# Designing an antibody Fv against a class I adenylate-forming enzyme family protein from Bacillaceae

Target: MDRKKDMINRGGEKVYSVEVENVIYTHPKVLEVAVVGIPDEIFGEMVKAFIVTKENIVLEKDEIIEFTSKQLASYKVPKEIEFVSELPRNPGGKALKNRLKNA

Starting Fv, numbered sequentially along each chain: VH: QVQLQQSGTELVMPGASVKMSCKASGYTFTKYLMHWVKQRPGQGLEWIGSIYPRNGGTSHNEKFKGKATLTVDESSSTAYMQLSSLTSEDSAVYFCSRSLGYYSAFDYWGQGTSVTVSS VL: DIVLTQSPAILSVSPGERVSFSCRASQNIFLSLHWYQQRTNESPRLIIKYALQLVSGIPSRFSGSGSGTDFTLSINSVESEDIADYYCQQSLDAPFTFGGGTKLELK

Folding the sequences together gives this model.
């Protein structure tokens, strides 16, 4: 499956999860990220980021929102951010986004 | 002071197997993926595969399935790669390298293990 | 597989000159492109991640630009320690692939 097919439709606007993930990965405090679309009553889907921080690092949601807003169009900026201790992974080490969407 | 220390040069016969090691220090071994990369003399770099030390799960370049077996020993913070059924095409330098996530850059590299398959 | 094409194969420059390395991807890879330096008899060293981001500890004379399919690594004033092979690598999808490399030489 081509990673480019991992797309979020936010009120008719396409958001490729990899584009958002690439930007968040450049944040010095971020260890891992997975970006998914989750249901939204108004927009159909909205952008949500699941973030694992580096050990012993404090990172606030607003810091990520500010960071991404400087580099991405507003509709691509995560509306929701959840910090997790780890991402669920398949045996090859890829994040299992379907488990994140359905949690 | 992240360090990846690889095992030494291997001189091996065709048809044999070789198992090389990559000992990690200076970071939490189970939080990062370990990758293996092949470089033939005067050639570019080829990704062989990766292993997630937390659960031992692997991902391989299809070209290397059946050739390369990736394992880890969490207690010694060491990743291993075994190459089987060696041919002259397997003569190369093999690097281990680390990444923060599956789709991340390879931020630290071992010094390489040279394998020579002689006739 | 995503193919990365680096050009030229060899760059010959004098110290102090600006140099640019090209990497072209066979399909859109967004910013999922990284640059490595490899000096003779050494392992690769990450210098630019996600096309644009200079890695901590790398001299500021290095920079990266581009997105999508066309990417550039630049050194604004080449020093003798920069003599090496340079590789681009994509991390969009497995198998992760590398370009063929560009060798930087002094005239």
């Amino acid at each position: 499956m081509d990673r480019k097919k991992d797309m979020i439709n936010r009120g008719g606007e396409k958001v490729y999860s990899v584009e958002v993930e690439n930007v968040i990965y450049t944040h010095p405090k971020v260890l891992e990220v997975a970006v998914v679309g989750i249901p939204d009553e108004i927009f159909g889907e909205m952008v949500k980021a699941f973030i694992v921080t580096k050990e012993n690092i404090v990172l606030e949601k607003d810091e990520i929102i500010e960071f991404t807003s400087k580099q991405l169009a507003s509709y691509k900026v995560p509306k929701e951010i959840e910090f997790v201790s780890e991402l669920p992974r398949n045996p090859g080490g890829k994040a299992l986004k379907n488990r994140l969407k359905n949690a | 002071q992240v360090q990846l220390q690889q095992s030494g040069t291997e001189l091996v016969m065709p048809g044999a197997s070789v198992k090389m090691s990559c000992k990690a220090s200076g970071y939490t071994f189970t939080k990062y993926l370990m990758h293996w990369v092949k470089q033939r003399p005067g050639q570019g770099l080829e990704w062989i595969g990766s292993i997630y030390p937390r659960n031992g799960g692997t991902s391989h370049n299809e070209k290397f399935k059946g050739k390369a077996t990736l394992t880890v020993d969490e207690s010694s913070s060491t990743a291993y790669m075994q190459l089987s059924s060696l041919t002259s095409e397997d003569s190369a330098v093999y690097f281990c390298s680390r990444s923060l996530g599956y789709y991340s850059a390879f931020d630290y590299w071992g010094q390489g293990t040279s394998v020579t398959v002689s006739s | 597989d995503i193919v990365l094409t680096q050009s030229p194969a060899i760059l010959s420059v004098s110290p102090g000159e600006r140099v640019s390395f090209s990497c072209r991807a066979s399909q859109n890879i967004f910013l999922s492109l990284h640059w490595y330096q490899q000096r003779t008899n050494e392992s690769p060293r990450l210098i630019i991640k996600y096309a644009l981001q200079l890695v901590s500890g790398i001299p500021s004379r290095f920079s990266g630009s581009g997105s999508g399919t066309d990417f550039t690594l630049s050194i604004n004033s080449v020093e003798s320690e920069d003599i090496a092979d340079y590789y681009c690598q994509q991390s969009l999808d497995a198998p992760f692939t590398f370009g063929g490399g560009t060798k930087l030489e002094l005239k």

All structures and binding effects here are model predictions, not experimental findings.

## Step 1: heavy Y102H

Built from the starting design, our first baseline, the heavy Y102H variant is predicted to be a much weaker binder. The CDR-H3 tyrosine lies against target G93 and K94, whereas histidine yields no reliable pose. The smaller, more polar ring may cover this loop poorly.

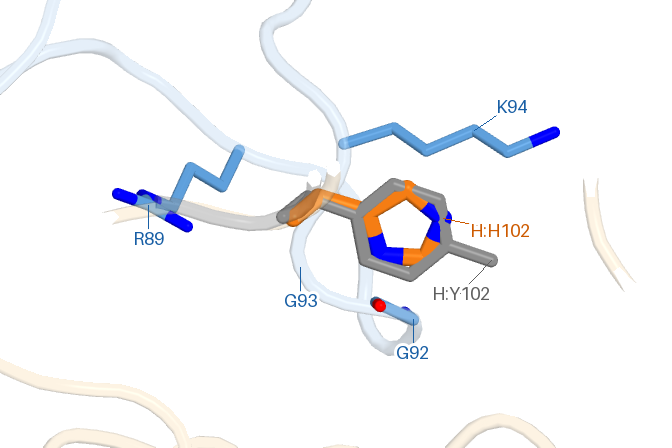
Heavy Y102H near target G93 and K94, with the old side chain gray, the new one orange and target residues blue. Only one of the repeated predictions is pictured each time, with dashes for its possible hydrogen bonds; the text follows the consensus of the predictions, so the two can differ.

## Step 2: heavy Y32Q and Y103I

With heavy Y32Q and Y103I, predicted association is disfavored relative to the baseline. Position 32 only grazes target L31 either way. Position 103 trades packing on target R3 and K94 for E21 and Y25, and light S91 loses its backbone hydrogen bond to R3. I suspect the lost ring, but the substitutions are not separated.

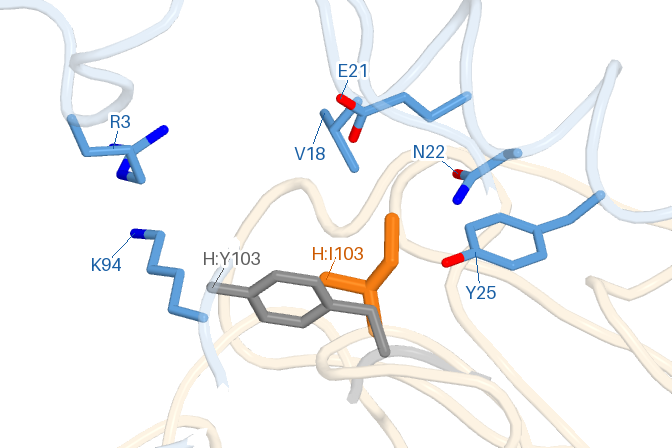
Heavy Y103I with target R3, E21, Y25 and K94.

## Step 3: light D93Y

Take light D93Y. It helps predicted binding and becomes the baseline. The CDR-L3 aspartate sits near target D2, like charge against like, while tyrosine is neutral and packs on target K4. Relieved repulsion and new packing plausibly outweigh two losses: the heavy R54 salt bridge to target E86, and light L92's contact with K4.

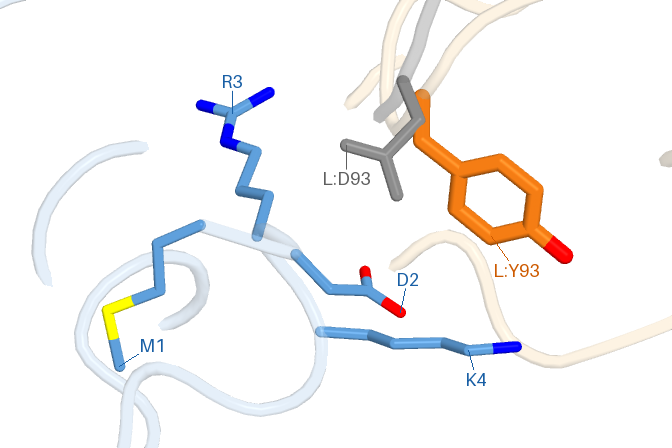
Light D93Y with target D2, R3 and K4.

## Step 4: heavy Y102Q

For heavy Y102Q, the model expects binding to fall sharply. Tyrosine rests on target K94, and with glutamine the Fv cannot be placed confidently. As with histidine, hydrogen-bonding ability seems a poor replacement for a broad aromatic face.

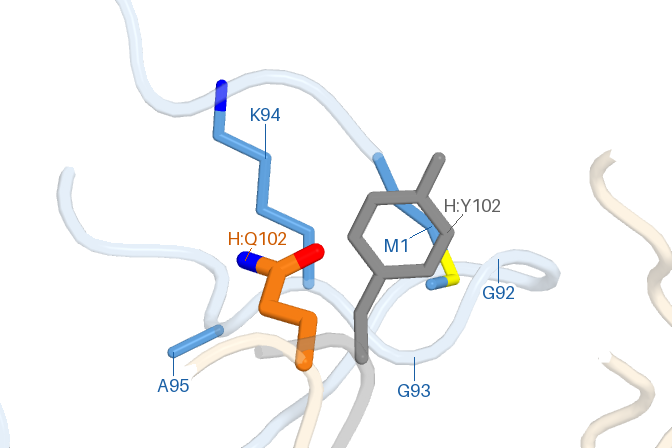
Heavy Y102Q with target G92, G93 and K94.

## Step 5: heavy Y103D

If heavy Y103D is introduced, binding is predicted to weaken. Aspartate forms a salt bridge with target R3, but the tyrosine's packing on R3 and K94 is gone and the Fv docks differently. Both target side chains have long aliphatic stems, and covering those may matter more than pairing a charge.

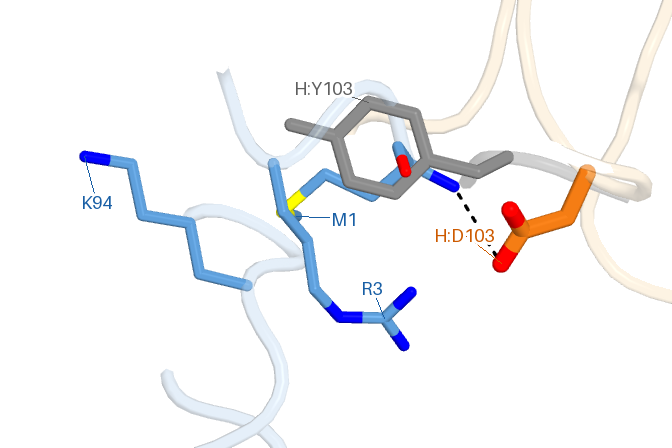
Heavy Y103D with target R3 and K94.

## Step 6: light L31N

The light L31N variant's modelled engagement fades drastically. This CDR-L1 leucine packs on target N22 and V23, and its backbone hydrogen-bonds to N22. Asparagine, similar in size but polar, gives no dependable pose, suggesting that nonpolar contact with this helix holds the loop in place.

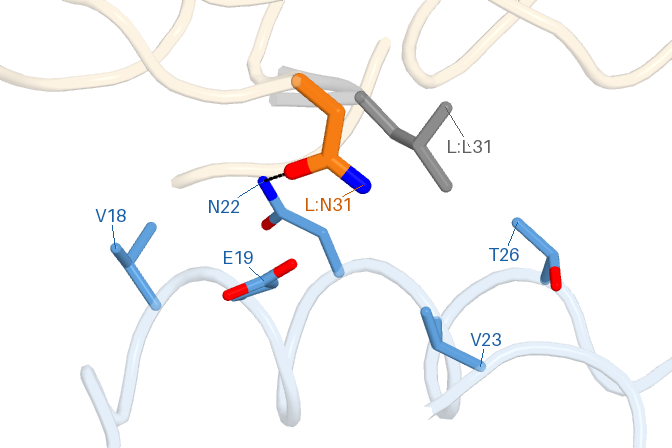
Light L31N with target N22, V23 and T26.

## Step 7: heavy L100E and Y103Q

The variant combining heavy L100E and Y103Q is the weaker binder in the prediction. Position 100 keeps target L31 and exchanges packing on E32 for a salt bridge to K54. Position 103 leaves target R3 and K94 and just brushes E21.

The pose shifts, bringing CDR-H1 onto target E55 and L31 while contacts with target G93, P91 and V23 disappear. The new polar interactions apparently do not repay the lost packing, though neither substitution can be blamed alone.

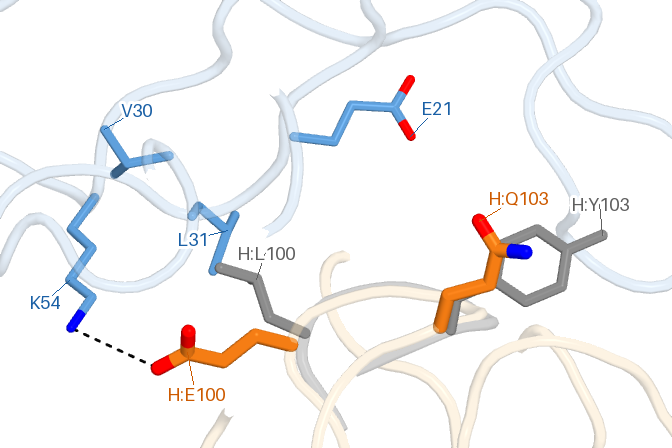
Heavy L100E and Y103Q with target E21, L31 and K54, the old binder laid onto the new pose.

## Step 8: light L52I and Q53L

With light L52I and Q53L, computed association is favored over the baseline, and both are carried forward. In CDR-L2, position 52 packs on target T26 before and after. The glutamine at 53 only skims that area, whereas leucine settles on T26, whose methyl group suits a nonpolar partner. Heavy Y52 also gains target G92, and light L92 gains target R3. The credit belongs to the pair.

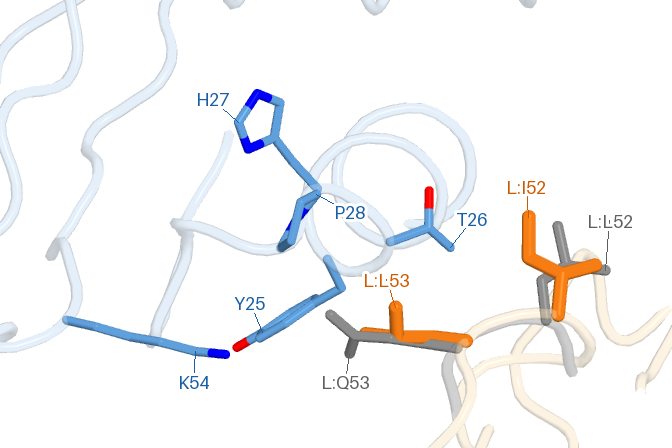
Light L52I and Q53L with target Y25, T26 and H27.

## Step 9: heavy Y103L

Now consider heavy Y103L. It hurts predicted binding badly. Leucine finds no stable contact where tyrosine covers target R3 and K94. Heavy Y52 also loses target G92, light Y50 loses target N22, and light S91 loses its hydrogen bond to R3. Hydrophobicity alone seems insufficient: every replacement so far lacks the ring's reach and flat face.

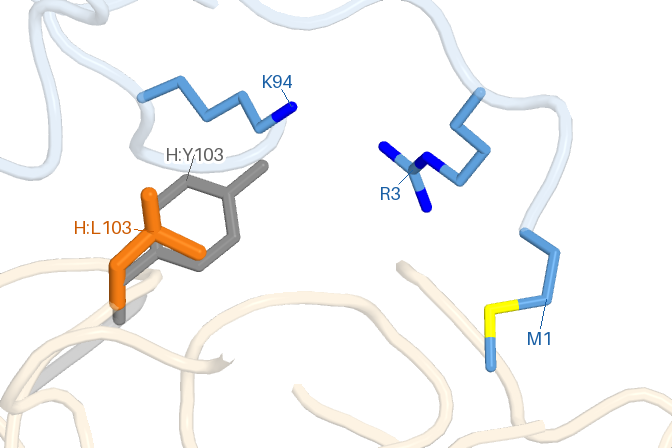
Heavy Y103L with target R3 and K94.

## Step 10: heavy G101R and light Y50H

For heavy G101R with light Y50H, the model expects a steep fall in binding. Where glycine hardly meets the target, arginine packs on E32, R89 and A95 and forms a salt bridge with E32, but also puts its charge near R89. Light H50 keeps target Y25 and loses N22. Hydrogen bonds appear at target P91 and R89, while light L92 lets go of target R3. This step cannot apportion the loss.

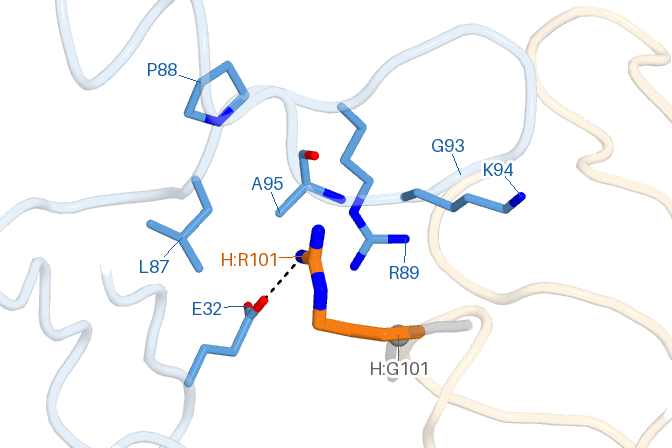
Heavy G101R with target E32, R89 and A95.

## Step 11: light Y50H

If light Y50H is introduced alone, binding is expected to weaken greatly. Tyrosine spans target N22 and Y25, while histidine reaches only Y25, probably because it is shorter. The heavy Y52 contact with target G92 and the light S91 hydrogen bond to R3 also go. This substitution could account for the previous result, leaving the effect of heavy G101R unknown.

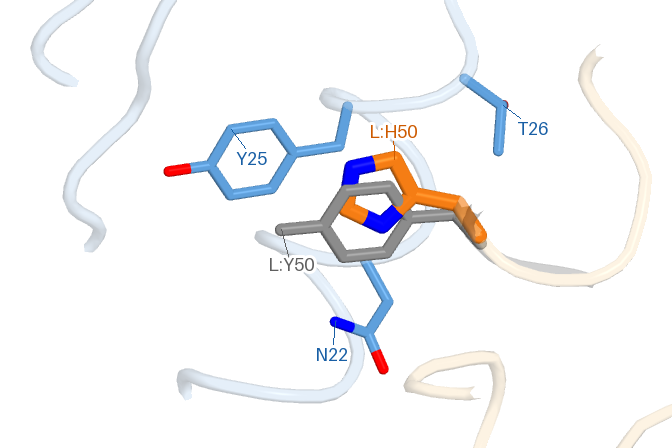
Light Y50H with target N22, Y25 and T26.

## Step 12: light I29T and L53H

With light I29T and L53H, predicted engagement fades severely. No trustworthy pose emerges. In the baseline, I29 only brushes target N22 and L53 packs on target T26. Added polarity might disturb either the shape of CDR-L1 or the T26 contact.

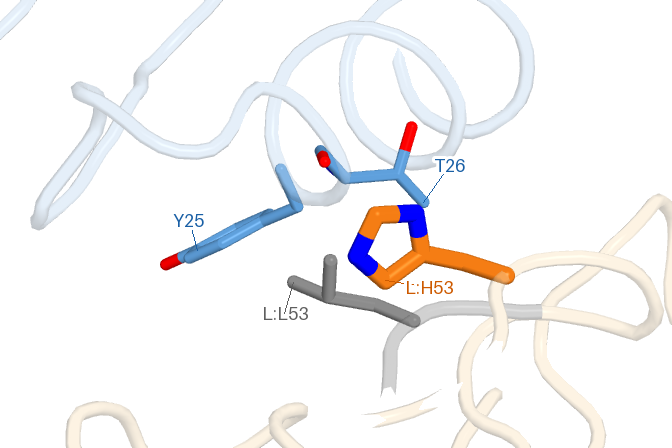
Light L53H with target Y25 and T26.

## Step 13: heavy N55S

The heavy N55S variant is predicted to be the stronger binder and becomes the baseline. The CDR-H2 asparagine packs on target P91. Serine keeps that contact and adds a hydrogen bond to the P91 backbone, presumably because its short side chain puts a hydroxyl at a suitable distance.

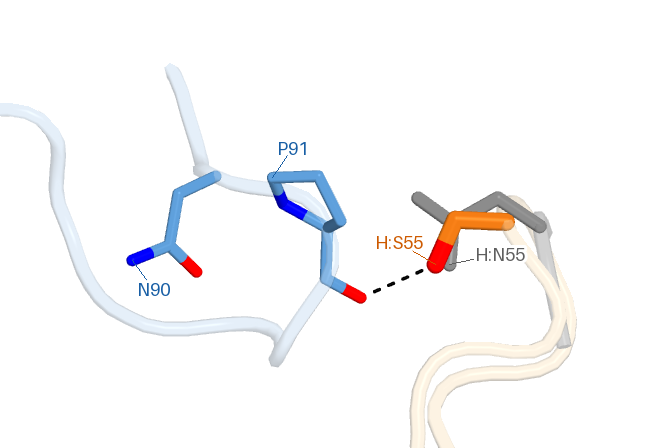
Heavy N55S with target N90 and P91.

## Step 14: heavy S104N

With heavy S104N, modelled association is on par with the baseline, so serine stays. Serine grazes target Y25, and asparagine grazes both Y25 and L31. Neither makes a firm contact, which may be why the exchange matters little.

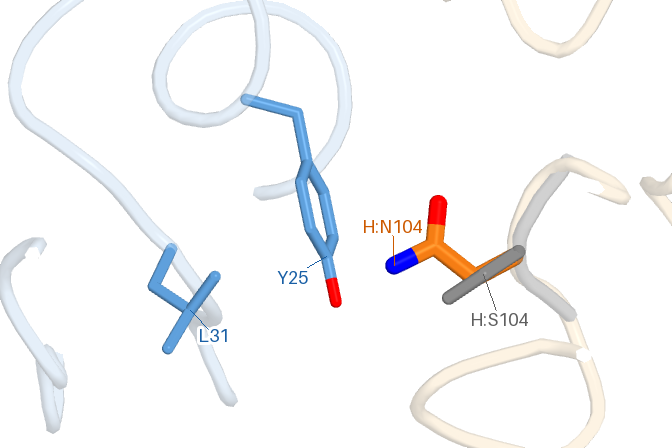
Heavy S104N with target Y25 and L31.

## Step 15: heavy R54P

Next is heavy R54P. It leaves predicted binding essentially unchanged and is not kept. The arginine, whose salt bridge went at step 3, has no persistent target contact, and proline makes none. CDR-H2 appears to tolerate the backbone restriction.

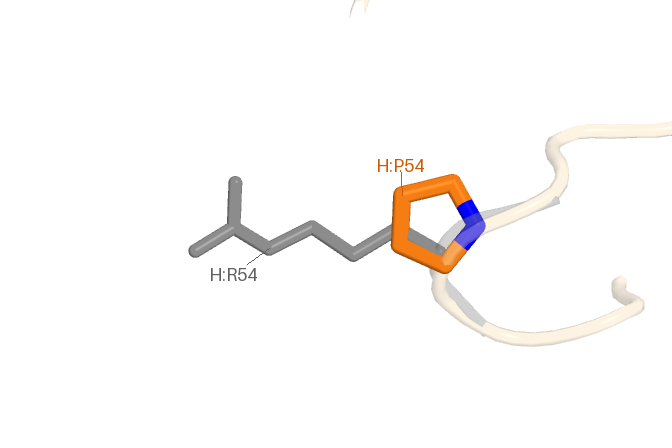
Heavy R54P, with no target residue close enough to draw.

## Step 16: heavy L33F

For heavy L33F, the model expects binding to drop steeply. The CDR-H1 leucine packs on target G93. Phenylalanine touches both G92 and G93, but heavy Y52 loses target R89. The larger ring may fit poorly between this loop and its own neighbors.

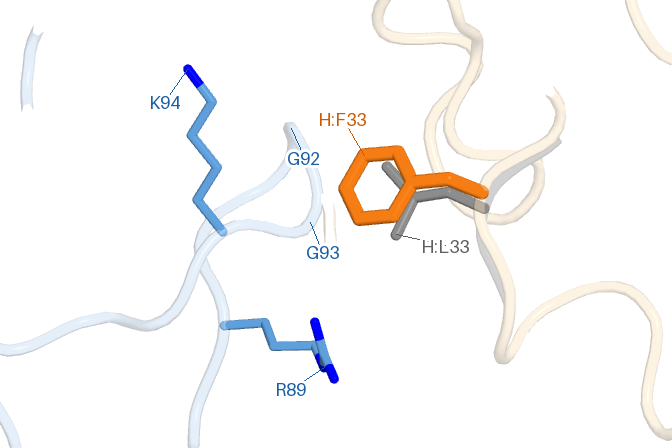
Heavy L33F with target R89, G92 and G93.

## Step 17: heavy M34I

If heavy M34I is introduced, predicted binding stays about the same, and the baseline stands. Neither residue holds a contact with the target. This position usually faces the domain core, where a hydrophobic exchange can be accommodated.

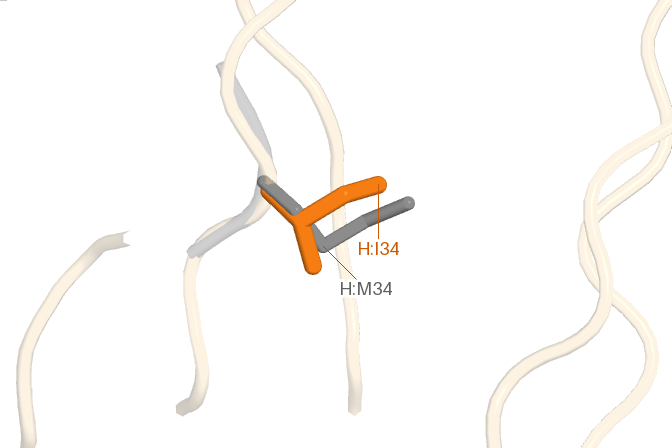
Heavy M34I, with no target residue close enough to draw.

## Step 18: heavy L33N and Y102D

The heavy L33N and Y102D variant's computed engagement fades greatly. Asparagine only skims target G92 and G93, losing leucine's packing. Aspartate still lies on target K94, but without a salt bridge. Both remove nonpolar surface from the same target loop, so either may contribute.

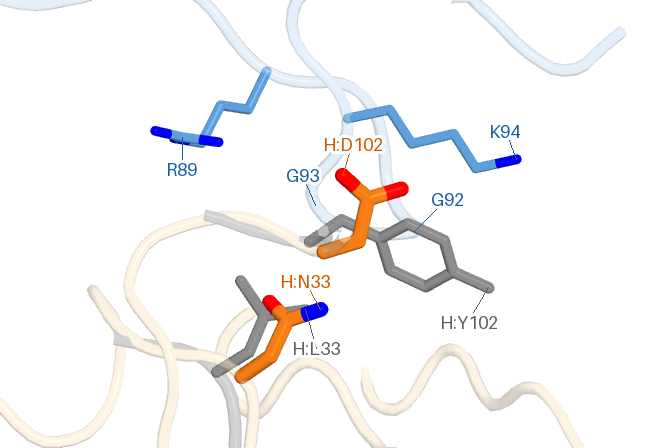
Heavy L33N and Y102D with target G92, G93 and K94.

## The resulting design

The best design is the step 13 baseline, carrying heavy N55S and light L52I, Q53L and D93Y. It is predicted to bind far better than the start, with a confidently modelled interface.

Final Fv: VH: QVQLQQSGTELVMPGASVKMSCKASGYTFTKYLMHWVKQRPGQGLEWIGSIYPRSGGTSHNEKFKGKATLTVDESSSTAYMQLSSLTSEDSAVYFCSRSLGYYSAFDYWGQGTSVTVSS VL: DIVLTQSPAILSVSPGERVSFSCRASQNIFLSLHWYQQRTNESPRLIIKYAILLVSGIPSRFSGSGSGTDFTLSINSVESEDIADYYCQQSLYAPFTFGGGTKLELK

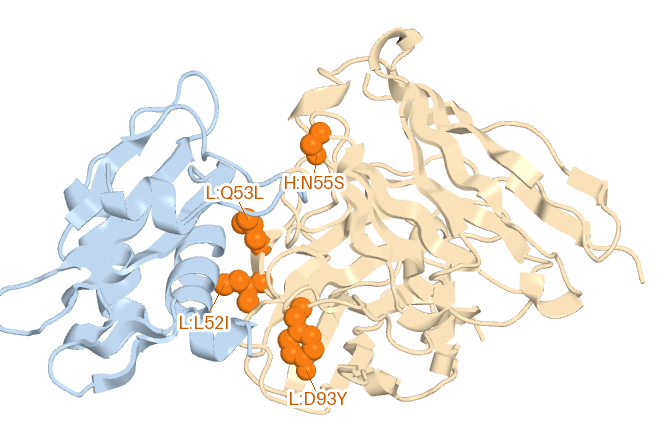
The final complex, with the target pale blue, the binder pale orange and side chains that differ from the start as orange spheres.

## What the target wants

Along the target helix from V18 to T26, the predictions favor nonpolar and aromatic light-chain residues: leucine at 31 against N22 and V23, tyrosine at 50 across N22 and Y25, and isoleucine and leucine at 52 and 53 on T26. Light F30, S32 and L92 also contact this helix but were never varied. Near target D2 and R3, tyrosine is favored over aspartate at light 93.

On the target loop from R89 to K94, they favor tyrosines at heavy 102 and 103 against K94, leucine at heavy 33 on G93, and a small hydrogen-bond donor at heavy 55 for the P91 backbone. Heavy Y52, also unvaried, packs on this loop, while heavy L100 covers target L31 and E32.

The predictions argue against replacing the tyrosines at heavy 102, heavy 103 and light 50, making the contact leucines polar, enlarging heavy 33, or giving up packing for a salt bridge. The substitutions tried at heavy 34, 54 and 104 make little predicted difference.